Client: The target is an ATP-binding cassette domain-containing protein from Campylobacter concisus.

Target sequence: MVRSSLRELISYPNKNEQNDSEIYKILARVGLNKFKNLDEILDYPKIMSEGEAQRLNFARVYLAKPKFLFLDEATSALDNTSAAKILKNLKSDFKELGVMMITHQRELFELFDEVIDIKSE

Starting minibinder: MEYEVVIVPESPNSVYVYILDKDDNVLREFHFYIDDEDEEDEEPDYLAISPPEVESDEVGFLIMKGKGFKVEKSKKPKSKKKIKKPKYKIR

Consultant: The structures are models, so every effect on binding is computed rather than measured.

Client: What does Lys73→Ser in the binder do?

Consultant: It is predicted to be tolerated, with no clear gain, so the starting design remains the reference, our best so far. Serine gives up the salt bridge to target Glu114, while binder Lys75 gains a hydrogen bond to the backbone of target Glu121. The bridge appears dispensable here.

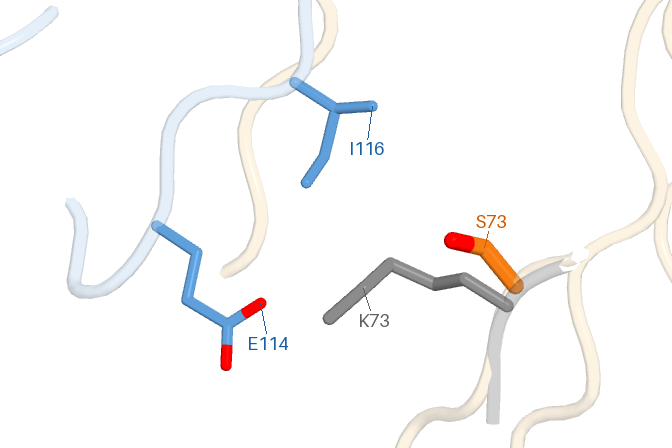
Lys73→Ser beside target Glu114 and Ile116, with the old side chain gray, the new one orange and target residues blue. Dashes in these pictures mark polar contacts in a single prediction; a bond that most other predictions lack is treated as absent in the text.

Client: What about Asn13→Phe, Leu27→Ser, Tyr46→Leu and Phe61→Leu together?

Consultant: Predicted affinity falls. In the binder's fourth strand, Tyr46 lies against target Phe68 and Phe70, whereas leucine reaches only Phe68. Binder Val17 and Phe32 also lose Phe70, and position 13 trades its hydrogen bond to target Lys67 for packing. Leu61 keeps the old contacts. Poorer coverage of Phe70 is a plausible cause, though no substitution is isolated.

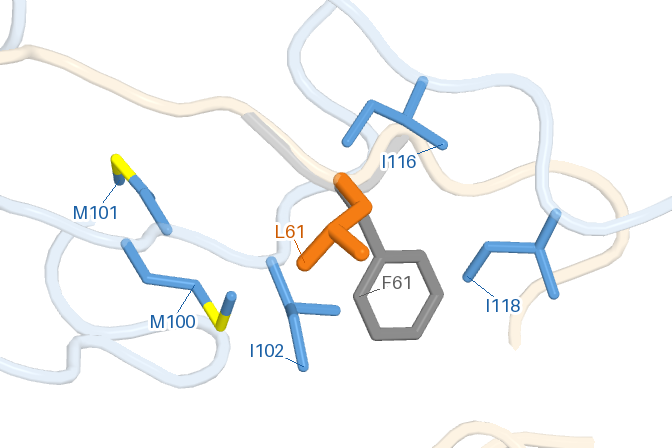
Phe61→Leu among target Met100, Ile102, Ile116 and Ile118.

Client: And Tyr33→Leu alone?

Consultant: It is computed to be neutral, and the reference stands. This third-strand tyrosine only grazes target Phe68, and leucine makes no lasting contact. Some packing shifts elsewhere, but the position itself seems to contribute little.

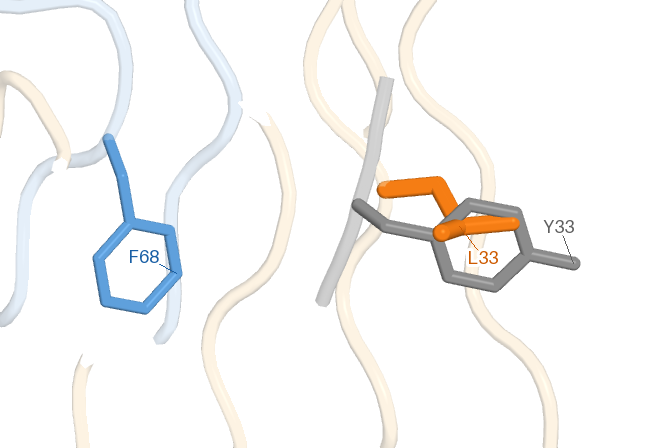
Tyr33→Leu near target Phe68.

Client: How does the variant with Val15→Ile, Val59→Leu, Phe61→Leu and Met64→Ile fare?

Consultant: It is less likely to bind, by the model. Ile15 keeps its partners, but packing thins along the binder's fifth strand and the loop before it. Leu59 and Leu61 merely brush the target, and Ile64 holds its backbone hydrogen bond while losing methionine's packing against target Lys91, Val99 and Phe112. Hydrophobic character alone apparently does not ensure a fit.

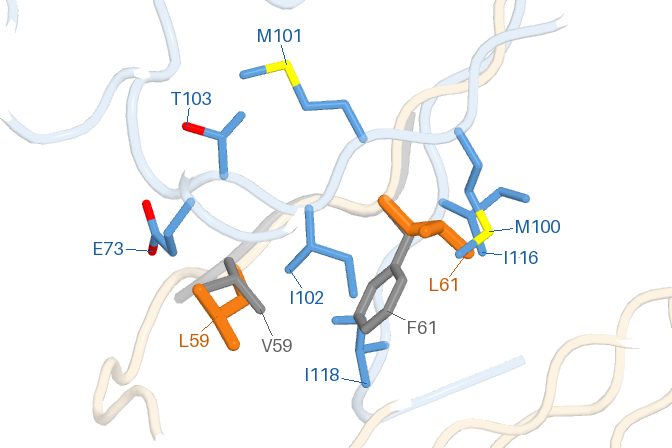
Phe61→Leu and Val59→Leu with target Met100, Ile102, Thr103, Ile116 and Ile118.

Client: What happens with Tyr3→Gln and Ile90→Val?

Consultant: The pair is computed to be unfavorable. Both sit in loops near the binder's ends. Glutamine loses the tyrosine's contact with target Ile102, and the shorter valine no longer reaches target Arg60. The salt bridge from binder Glu58 to target Arg106 also disappears. Any of these could contribute.

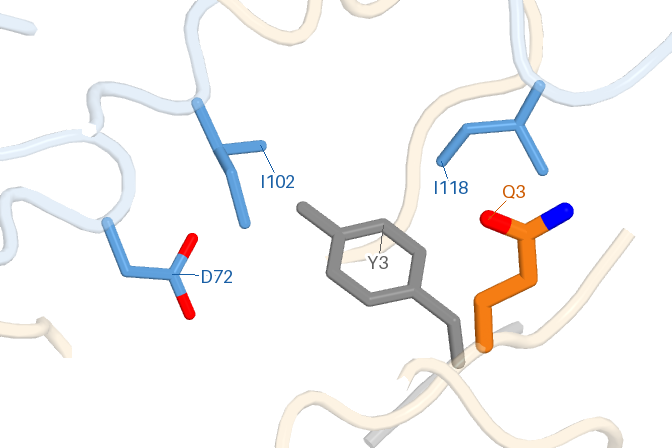
Tyr3→Gln near target Asp72, Ile102 and Ile118.

Client: And Leu62→Pro?

Consultant: That is a predicted loss. Leu62, in the fifth strand, nestles among target Thr103, Phe109, Phe112 and Val115. Proline keeps a backbone hydrogen bond to target Met101 and much of the packing, but loses Val115. Its short reach and constrained backbone probably suit this strand poorly.

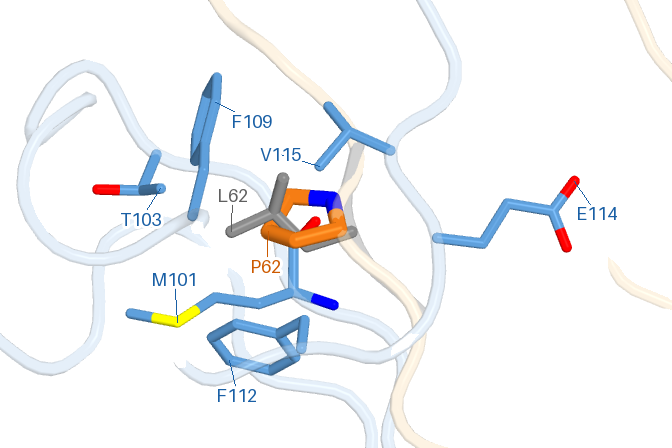
Leu62→Pro among target Met101, Thr103, Phe109, Phe112 and Val115.

Client: What of Asn13→Asp, Asp45→Asn, Val59→Leu and Leu62→Ala?

Consultant: Predicted affinity falls sharply. The model cannot place this variant reliably, so there are no new contacts to interpret. Alanine would remove most of the side chain that fills the hydrophobic site around target Phe109 and Phe112, which makes it a suspect, but the other substitutions may share the blame.

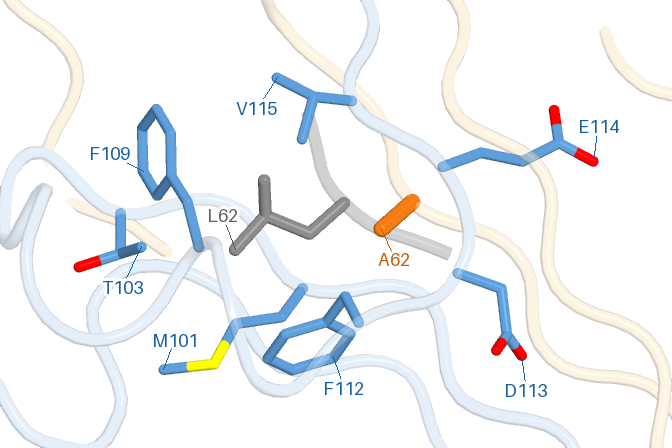
Leu62→Ala, overlaid on the reference pose, near target Thr103, Phe109, Phe112 and Val115.

Client: What does Pro51→Gly do?

Consultant: It brings a large predicted gain and becomes the reference. Just past the fourth strand, proline rests against target Asp72 and Glu73. Glycine instead forms a backbone hydrogen bond with Asp72, and binder Val54 gains contact with target His104. Glycine has the amide hydrogen that proline lacks, plus greater flexibility, which likely lets the strand pairing extend.

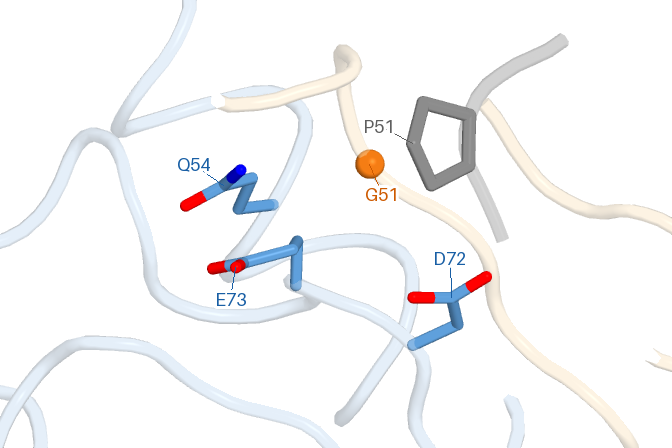
Pro51→Gly beside target Gln54, Asp72 and Glu73.

Client: With Gly51 in place, how about Met64→Phe?

Consultant: It is predicted to be severely damaging. Methionine, at the end of the fifth strand, fits against target Lys91, Val99 and Phe112, while the variant has no trustworthy bound arrangement. I infer that this site accepts a slender, flexible chain more readily than a rigid ring, which also fits the packing lost with branched isoleucine.

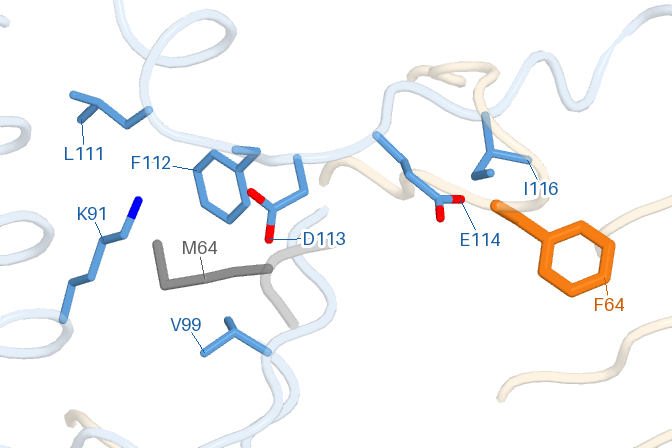
Met64→Phe, overlaid on the reference pose, near target Lys91, Val99 and Phe112.

Client: And Phe61→Tyr?

Consultant: Predicted affinity is about unchanged, so the reference keeps phenylalanine. Tyrosine preserves packing with target Met100, Ile102 and Ile116 and the backbone hydrogen bond to Ile116, but loses Ile118. Its hydroxyl finds no evident partner on the target.

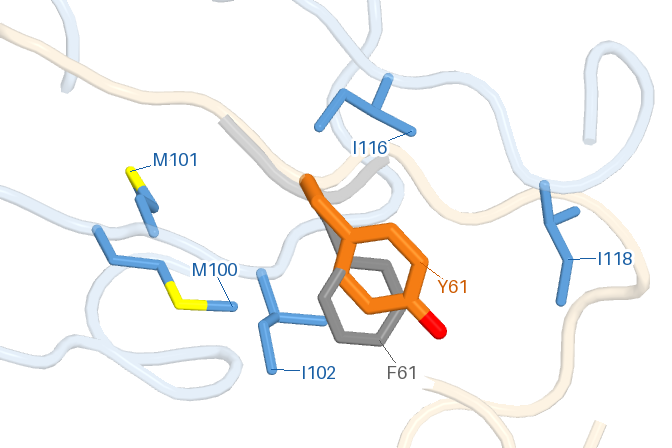
Phe61→Tyr among target Met100, Ile102, Ile116 and Ile118.

Client: What comes of Pro12→Lys, Asp45→Asn, Leu47→Ser and Gly60→Tyr?

Consultant: The combination is computed to be favorable, and all four enter the reference. Tyr60 keeps glycine's backbone bond to target Thr103, adding a hydrogen bond to Arg106 and packing against Arg106, Phe109 and Asp117. Asn45 gains a hydrogen bond to the backbone of target Lys65. These additions may outweigh two apparent costs: Lys12 sits near the like charge of target Lys67, and Ser47 loses target Val61 and Leu69, although binder Ile49 now reaches that valine.

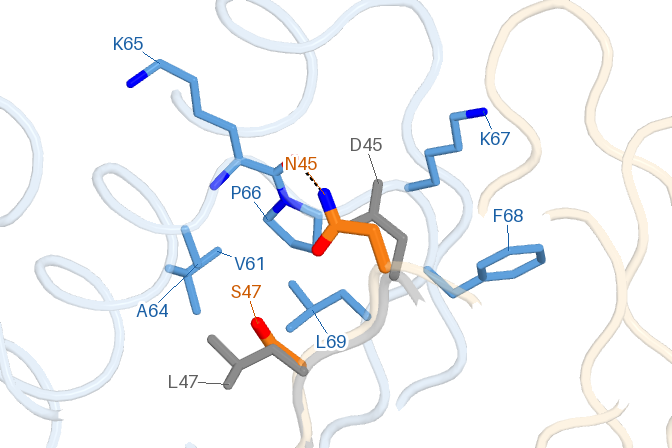
Leu47→Ser and Asp45→Asn with target Val61, Lys65, Pro66, Lys67, Phe68 and Leu69.

Client: How about Val15→Ala, Leu62→Glu, Phe69→Pro and Lys73→Phe?

Consultant: They produce a large predicted loss. Ala15, in the second strand, no longer reaches target Phe68 and Phe70. Glu62 loses target Thr103 and Leu108 and puts a charge beside Phe109 and Phe112, where shedding water is probably costly. Pro69 keeps the old contacts, while Phe73 forfeits the salt bridge. Disturbing two hydrophobic patches at once may explain the size of the drop.

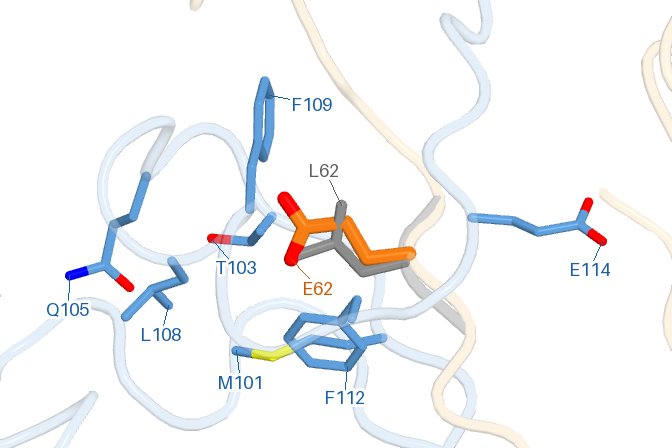
Leu62→Glu among target Thr103, Leu108, Phe109 and Phe112.

Client: And Tyr33→Val, Ser56→Asn, Val59→Trp and Lys67→His in the binder?

Consultant: This variant is far less likely to bind, by the model. Trp59 touches target Ile102 but loses valine's backbone hydrogen bond to Ile118, and His67 loses packing with target Glu96. Binder Met1 and Arg28 also lose contacts at target Ile118 and Asp117, respectively. The bulky tryptophan may displace its loop, though its effect is not isolated.

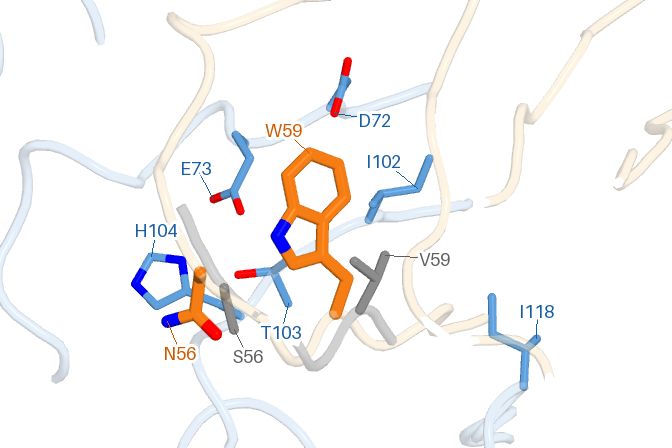
Val59→Trp and Ser56→Asn near target Ile102, His104 and Ile118.

Client: What do Phe32→Tyr, Tyr46→Trp, Ser50→Arg and Asp57→Pro do?

Consultant: Together they are computed to be unfavorable. Positions 46, 50 and 57 keep their partners, but Tyr32, in the third strand, loses target Phe70, and binder Ile34 loses target Phe68. A hydroxyl may be unwelcome in this nonpolar cluster, although the contacts offer only a partial explanation.

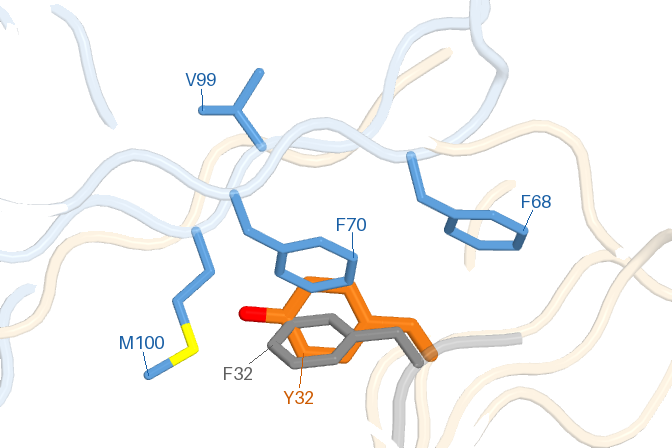
Phe32→Tyr beside target Phe68, Phe70, Val99 and Met100.

Client: What about Leu62→Val, Phe69→Met, Lys73→Glu and Arg91→His?

Consultant: Predicted affinity falls. The shorter Val62 loses target Thr103 and Leu108, while Met69 preserves the old packing. Two salt bridges also vanish, from position 73 to target Glu114 and from position 91 to target Asp72. Since serine is tolerated at 73, that bridge alone is an unlikely explanation, though glutamate could add repulsion.

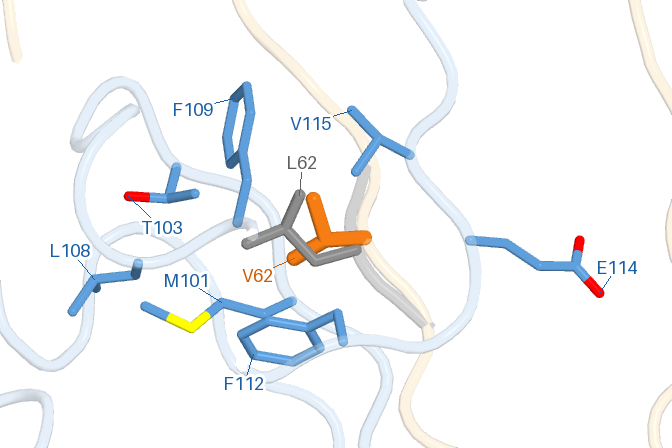
Leu62→Val among target Thr103, Leu108, Phe109, Phe112 and Val115.

Client: And Phe61→Val with Phe69→Thr?

Consultant: The pair is predicted to be advantageous, and both join the reference. Binder Val61 keeps the backbone bond to target Ile116 and packs against Met100 in place of Ile102, Ile116 and Ile118. Binder Ile19 gains contact with Met100 and Ile102, perhaps compensating for the missing ring. In its loop, Thr69 still touches target Phe68 and adds a hydrogen bond to the backbone of Glu96. Neither substitution can be credited alone.

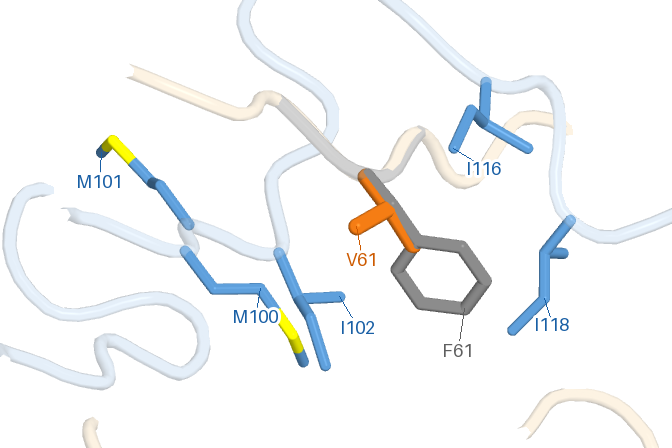
Phe61→Val among target Met100, Ile102, Ile116 and Ile118.

Client: Which design is best overall?

Consultant: The current reference, a large predicted gain over the start. It carries Pro12→Lys, Asp45→Asn, Leu47→Ser, Pro51→Gly, Gly60→Tyr, Phe61→Val and Phe69→Thr.

Its sequence: MEYEVVIVPESKNSVYVYILDKDDNVLREFHFYIDDEDEEDEEPNYSAISGPEVESDEVYVLIMKGKGTKVEKSKKPKSKKKIKKPKYKIR

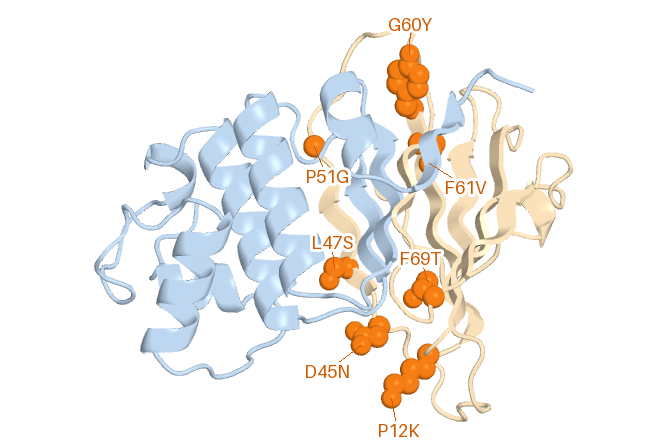
The final complex, with the target pale blue, the binder pale orange and side chains that differ from the start as orange spheres.

Client: So what does this target want from a binder?

Consultant: The predictions favor backbone pairing along two stretches. Binder residues 45 to 51 run beside target Lys67 to Asp72, and residues 60 to 64 bond with target Val99 to Thr103 and Asp113 to Ile116. Glycine at binder position 51 extends the first pairing and is the only gain traced to a single substitution.

Around that framework, they favor well-fitted hydrophobic side chains: Leu62 against target Phe109 and Phe112, flexible Met64 against target Val99, and Val15, Phe32 and Tyr46 over target Phe68 and Phe70. Tyrosine at 60 and hydrogen-bonding residues at 45 and 69 belong to favorable combinations. Position 61 need not be aromatic, and positions 33 and 73 tolerate some change.

They disfavor proline at 51 or 62 and phenylalanine at 64. With less certainty, because the evidence comes from combined substitutions, they also argue against small or charged residues at 62, larger ones at 59, and changes that uncover target Phe70.